User: The target is the bromodomain of Caenorhabditis elegans bromodomain adjacent to zinc finger domain protein 2.

Target sequence: LPKNMNKELCQLMLDELVVQANALPFLEPVNPKLVPGYKMIISKPMDLKTIRQKNEKLIYETPEDFAEDIELMFANCRQFNIDHSEIGRAGISLHKFFQKRWKQL

Starting nanobody, numbered sequentially: EVQLVESGGGVVQPGGSLRLSCAASGFTFSEYAMAWYRQAAGIERELIASILTDGTAYYVDSVKGRFTISRDNSENTMYLQMNSLRAEDTGLYYCARWGQGYSPELYWGQGTLVTVSS

The two are predicted to dock like this:
Amino acid sequence: LPKNMNKELCQLMLDELVVQANALPFLEPVNPKLVPGYKMIISKPMDLKTIRQKNEKLIYETPEDFAEDIELMFANCRQFNIDHSEIGRAGISLHKFFQKRWKQL
Amino acid sequence: EVQLVESGGGVVQPGGSLRLSCAASGFTFSEYAMAWYRQAAGIERELIASILTDGTAYYVDSVKGRFTISRDNSENTMYLQMNSLRAEDTGLYYCARWGQGYSPELYWGQGTLVTVSS
């Protein structure tokens, strides 16, 4: 896809993600000051704000590159949080929403 | 201790306006994204608006153009201006601060009730 069309596809996906009920924990980077030890466990943090910034800068050469960062965000959530915790459940639910919706796009 | 206290709910006629407030304490307010959620009877709590630390706001489609989220970091307070209210807006409105990682819980206030009826 041309980079401009790729950008708009990814923007649409991001716009849908940020308004989901379970989106709040993922809207901005985890603040290491507020979560001591996070960076010791999670080597490559990722969040929806960072992904949007990368998309606006045309960093994603393909839609698959964008999806890789989304998957990284959810993998980080599963790595740091117990699945049945509130944030763990939010991550699992939002991830399922992404997988379903991304396939449709 | 994180505390979030909602106020400003009440009974209003369709087409009316209300302004909700969320007074925050126990954390550095300016460092957190904040959100308003709404819960109608028998329905899961839904996100309706969020505001990031830089003031960027997101809205669900059902409230876009009618509701405005804002924050005043000097007063540790978030607001929701609700205009053109409809019966479907009836519900319990909660402000929320998200928990980060290791302390995984979203923090909620007690809620403030909004009833839109004639």

All structures and outcomes here are computed predictions, with nothing measured.

What do the binder replacements S50->F and Y59->W do?

Model: The variant ranks far lower than the starting design, our reference. In CDR2, S50 only grazes target L27, and Y59 target V19. With both enlarged, no reliable binding pose emerges, possibly through crowding.

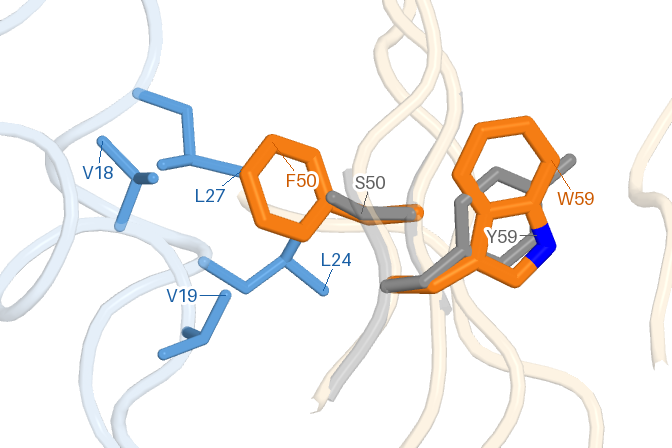
S50->F and Y59->W overlaid on the reference pose near target V19 and L27, with old side chains gray, new ones orange and target residues blue. Only one of the repeated predictions is pictured each time, with dashes for its possible hydrogen bonds; the text counts only contacts that most of the models share.

User: What about L52->F in CDR2?

Model: Computed binding goes down sharply. L52 rests against target L27 and E28, whereas the variant cannot be placed with confidence. A rigid ring may not fit where leucine does.

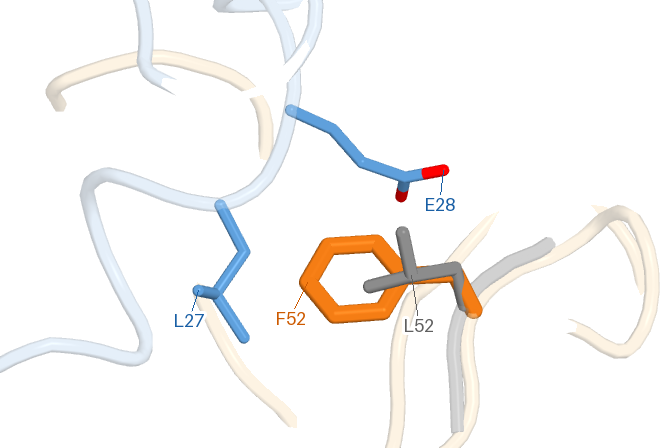
L52->F overlaid on the reference pose, beside target L27 and E28.

User: And T53->N next door?

Model: It is predicted to bind much worse. T53 lies against target E28, hydrogen-bonding through both backbone and side chain. Asparagine is also polar but differently shaped, and here it leaves the pose uncertain.

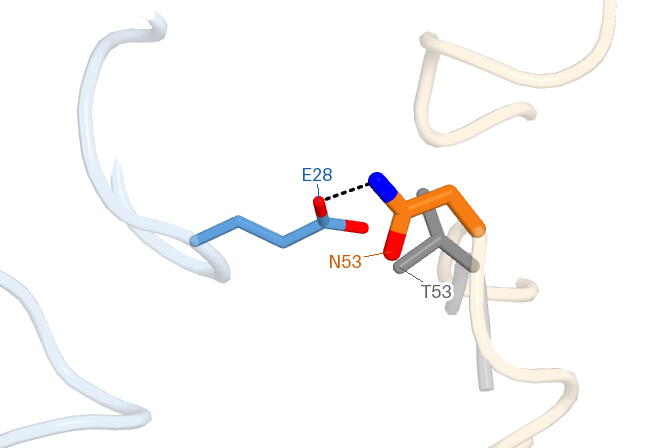
T53->N beside target E28.

User: How does S50->A fare?

Model: The modelled interface deteriorates greatly. Removing the hydroxyl leaves no dependable pose, which serine's faint contact with target L27 does not explain.

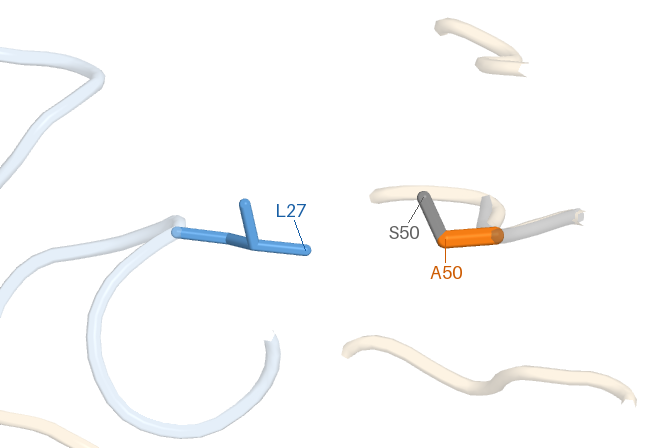
S50->A overlaid on the reference pose, near target L27.

User: What does A33->Y do in CDR1?

Model: This is expected to be a much weaker binder. A33 just brushes target L24 and E28, and with tyrosine no convincing complex is predicted. There may be room for only a small side chain.

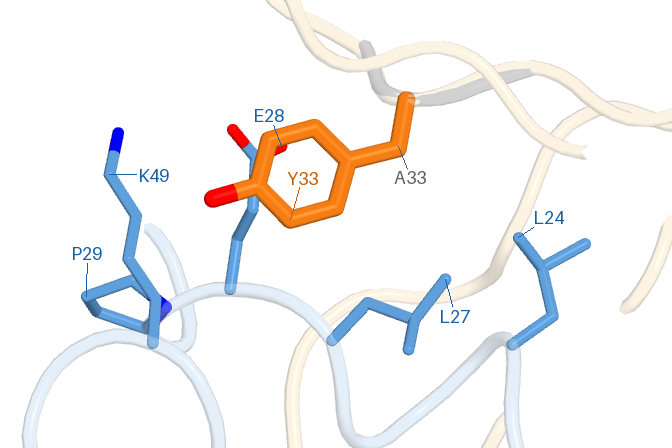
A33->Y overlaid on the reference pose, near target L24, L27 and E28.

User: And W98->A in CDR3?

Model: The modelled interface improves, and this variant becomes the reference. W98 lies against target L24 and P25, while alanine keeps only L24. The bulky ring may have hindered the binder's seating, with a methyl group enough to meet the leucine.

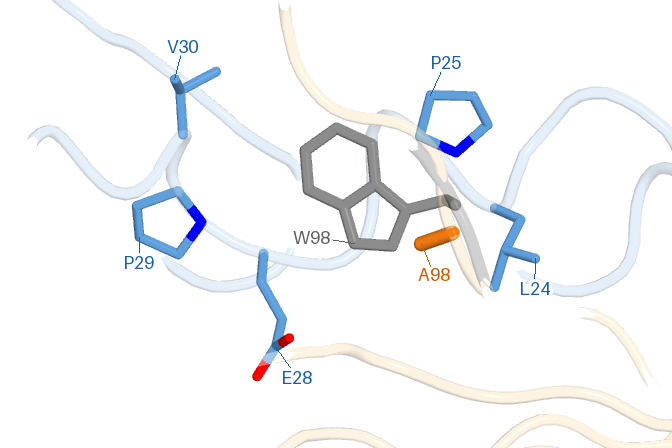
W98->A with target L24 and P25.

User: From there, what about A98->M with L106->M?

Model: The pair ranks far lower. In CDR3, A98 contacts target L24, and L106 skims target L24 and E86. The methionines leave no trustworthy pose. Renewed bulk at 98 could contribute, but the replacements are not separated.

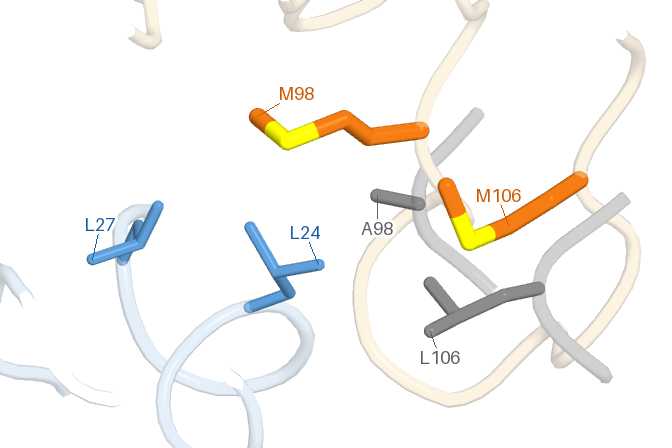
A98->M and L106->M with target L24 and L27.

User: What happens with Y58->P in CDR2?

Model: Computed binding drops steeply. Y58 leans on target V18 and hydrogen-bonds to target R52; with proline, the binder's placement is unresolved. Proline lacks the aromatic ring and hydroxyl, and may also distort the backbone.

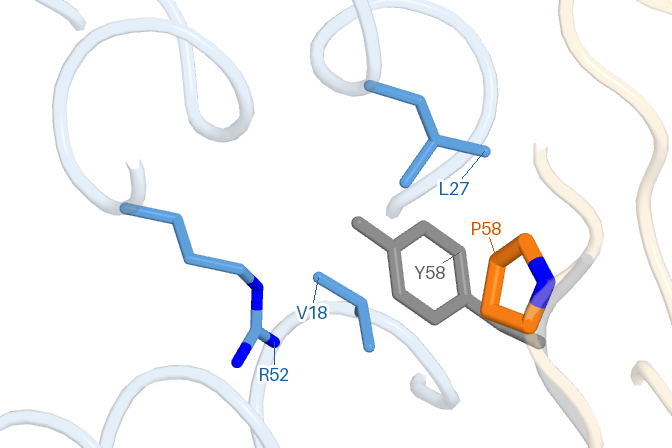
Y58->P with target V18 and R52.

User: Suppose T53->N comes with Y102->F in CDR3?

Model: That variant is predicted to bind worse. N53 keeps its packing and backbone hydrogen bond with target E28 but loses the side-chain bond, while binder A33 gains a backbone bond to that glutamate. F102 still meets target F80 but gives up tyrosine's packing with target V35 and P36 and its bond to the P36 backbone. Either missing hydroxyl could matter.

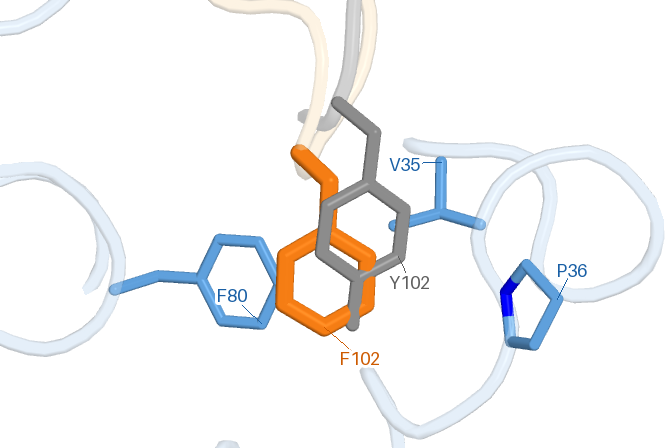
Y102->F with target V35, P36 and F80.

User: How about A33->I with A98->D?

Model: The modelled interface deteriorates severely. Both alanines sit near target L24, and without them no clear pose is found. Isoleucine may crowd the site, or aspartate may bury a charge against the leucine.

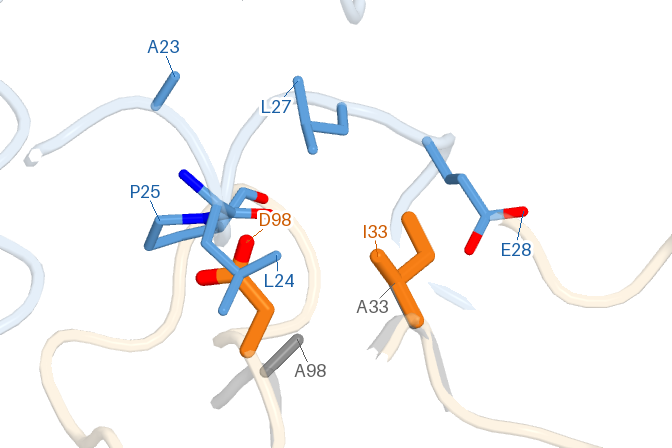
A33->I and A98->D overlaid on the reference pose, near target L24, P25 and E28.

User: And Y32->F in CDR1 with Y58->V?

Model: Together they rank far lower. F32 preserves the contact with target L34, and V58 still reaches target V18, but the hydrogen bond to target R52 disappears. That points toward position 58 without isolating it.

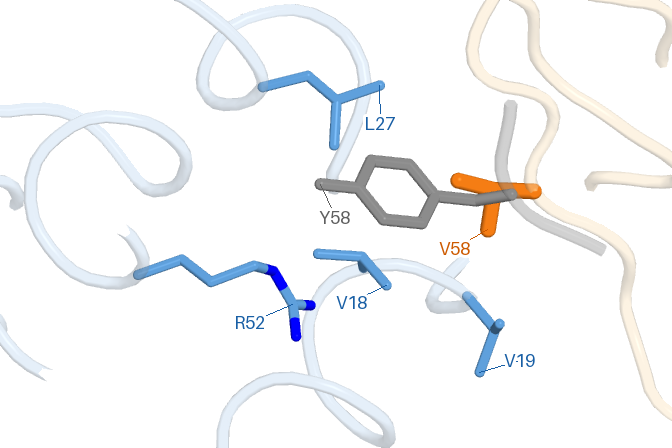
Y58->V with target V18 and R52.

User: What comes of M34->H in CDR1 with L52->F?

Model: A much weaker binder is expected. M34 hardly reaches target L24, while L52 sits against target L27 and E28, and the variant has no reliable placement. L52->F alone did the same to the starting design, so it may suffice here.

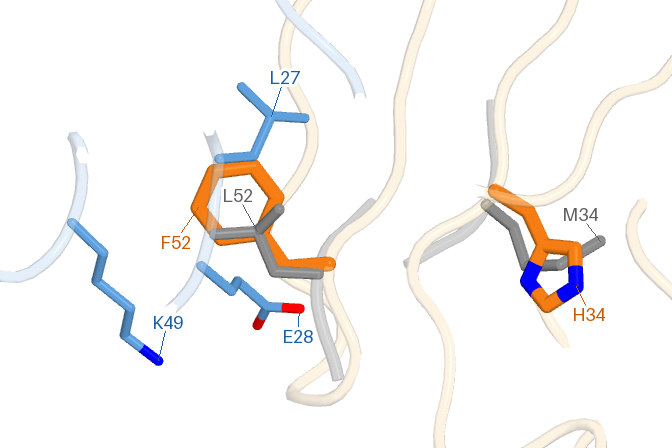
L52->F and M34->H with target L27, E28 and K49.

User: What about G99->Y and E105->V in CDR3?

Model: Computed binding is about unchanged, so the reference stays. G99 only grazes target I87, whereas tyrosine contacts target P25, E86 and I87 and hydrogen-bonds to E86. V105 stays against target E86 without glutamate's like charge. These contacts look favorable and do not explain the level result.

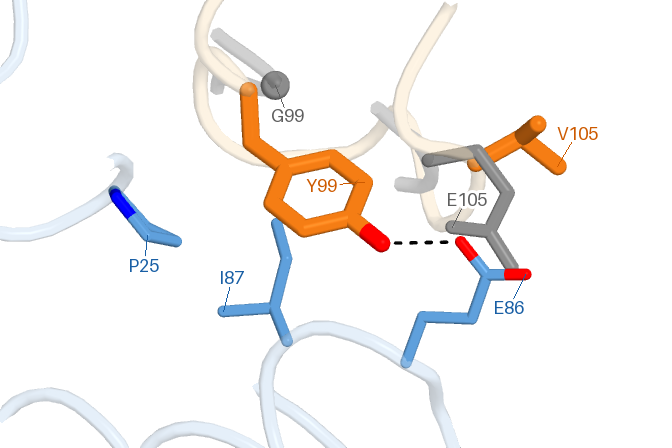
G99->Y and E105->V with target P25, E86 and I87.

User: How do E31->K in CDR1 and D54->Y in CDR2 fare?

Model: The variant is predicted to bind far worse. K31 keeps contact with target L34 but loses the salt bridge to target K33. Y54 loses the bridge to target K49 and only skims that lysine and target E28. Pairing with the lysines seems to outweigh any repulsion between binder D54 and target E28, though neither bridge is tested alone.

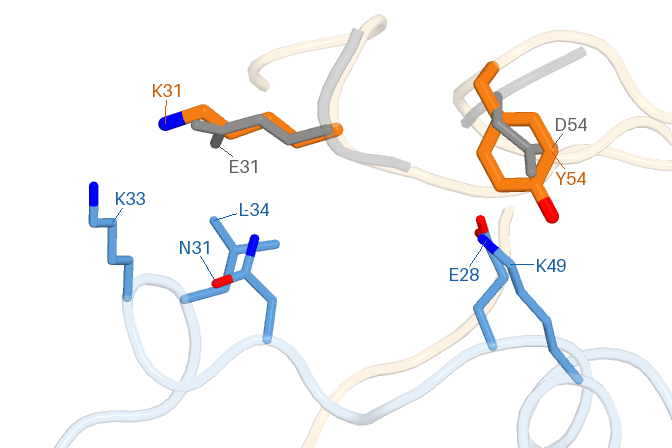
D54->Y and E31->K with target E28, K33, L34 and K49.

User: And T53->K?

Model: It ranks lower. Lysine retains the packing and backbone bond with target E28 but loses threonine's side-chain bond, and forms no salt bridge despite its charge. Binder E31 gains a hydrogen bond to target N31, which does not compensate. Threonine's short hydroxyl-bearing side chain appears better positioned than lysine or asparagine.

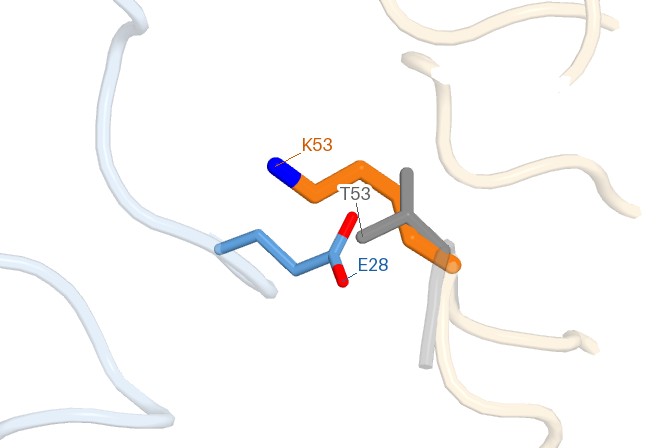
T53->K beside target E28.

User: What does G99->I do?

Model: The ranking holds roughly steady, and glycine stays. Isoleucine settles against target P25 and I87, where glycine scarcely reached I87. Again, added contact here brings no evident benefit.

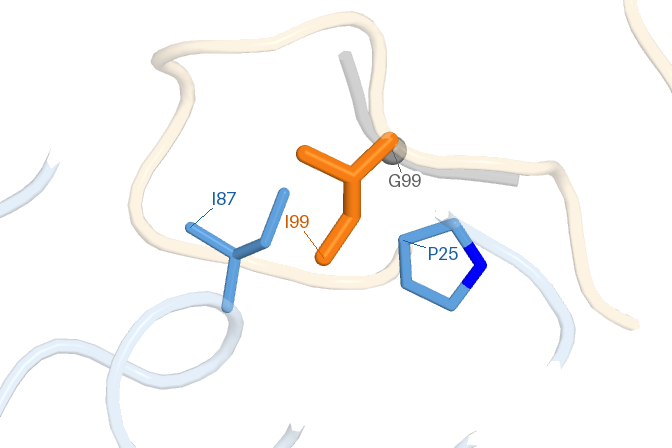
G99->I with target P25 and I87.

User: What about Y59->F in CDR2 with P104->V in CDR3?

Model: Computed binding goes up, and both replacements join A98 in the reference. F59 grazes target V19 as tyrosine did. P104 brushed target E86 and I87, while valine brushes only I87. Elsewhere, binder E105 gains a hydrogen bond to the backbone of target E86, and binder Y102 loses its packing with target V35. Removing proline may let CDR3 settle differently, but neither replacement can be credited alone.

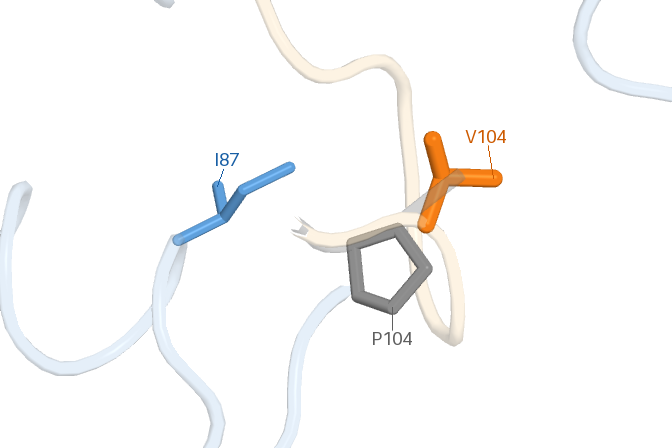
P104->V beside target I87.

User: And Y58->A?

Model: The modelled interface deteriorates sharply. Y58 lies against target V18 and R52 and hydrogen-bonds to the arginine, whereas alanine hardly reaches V18. Binder L106 gains contact with target L24, but binder L47 loses target Q20, and binder E105 and W108 lose their hydrogen bonds to target E86. Such distant shifts suggest that Y58 helps orient the whole binder.

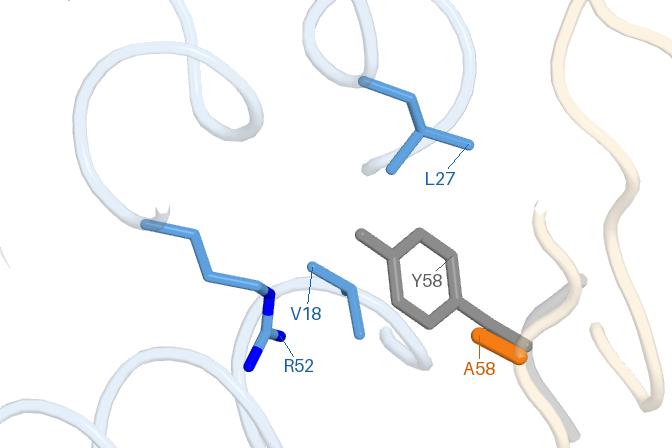
Y58->A with target V18, L27 and R52.

User: Which design is best overall?

Model: The one carrying Y59->F, W98->A and P104->V. It ranks far higher than the start, and its interface is predicted with moderate confidence.

Its sequence: EVQLVESGGGVVQPGGSLRLSCAASGFTFSEYAMAWYRQAAGIERELIASILTDGTAYFVDSVKGRFTISRDNSENTMYLQMNSLRAEDTGLYYCARAGQGYSVELYWGQGTLVTVSS

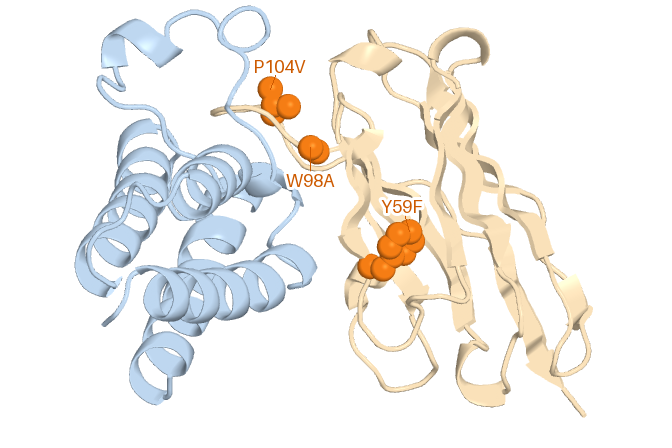
The whole complex, with the target pale blue, the binder pale orange and the side chains from Y59->F, W98->A and P104->V as orange spheres.

User: What does this target want from a binder?

Model: The predictions favor a closely fitted CDR2: leucine at 52 against target L27 and E28, threonine at 53 hydrogen-bonding to target E28, and tyrosine at 58 spanning target V18 and R52. They also favor acidic residues at binder 31 and 54, facing target K33 and K49, although these are tested only together.

Near target L24, small side chains are preferred, with alanine at binder 33 and 98. In the best model, binder Y102 meets target F80, and binder E105, L106 and W108 engage target E86, while framework Y37, L47 and V60 cover target V19 to A21. Binder F59 and V104 are favored as a pair.

The predictions argue against bulk at binder 33 or 98, phenylalanine at 52, and replacing S50, T53 or Y58. Enlarging binder 99 adds contacts without a predicted gain in binding.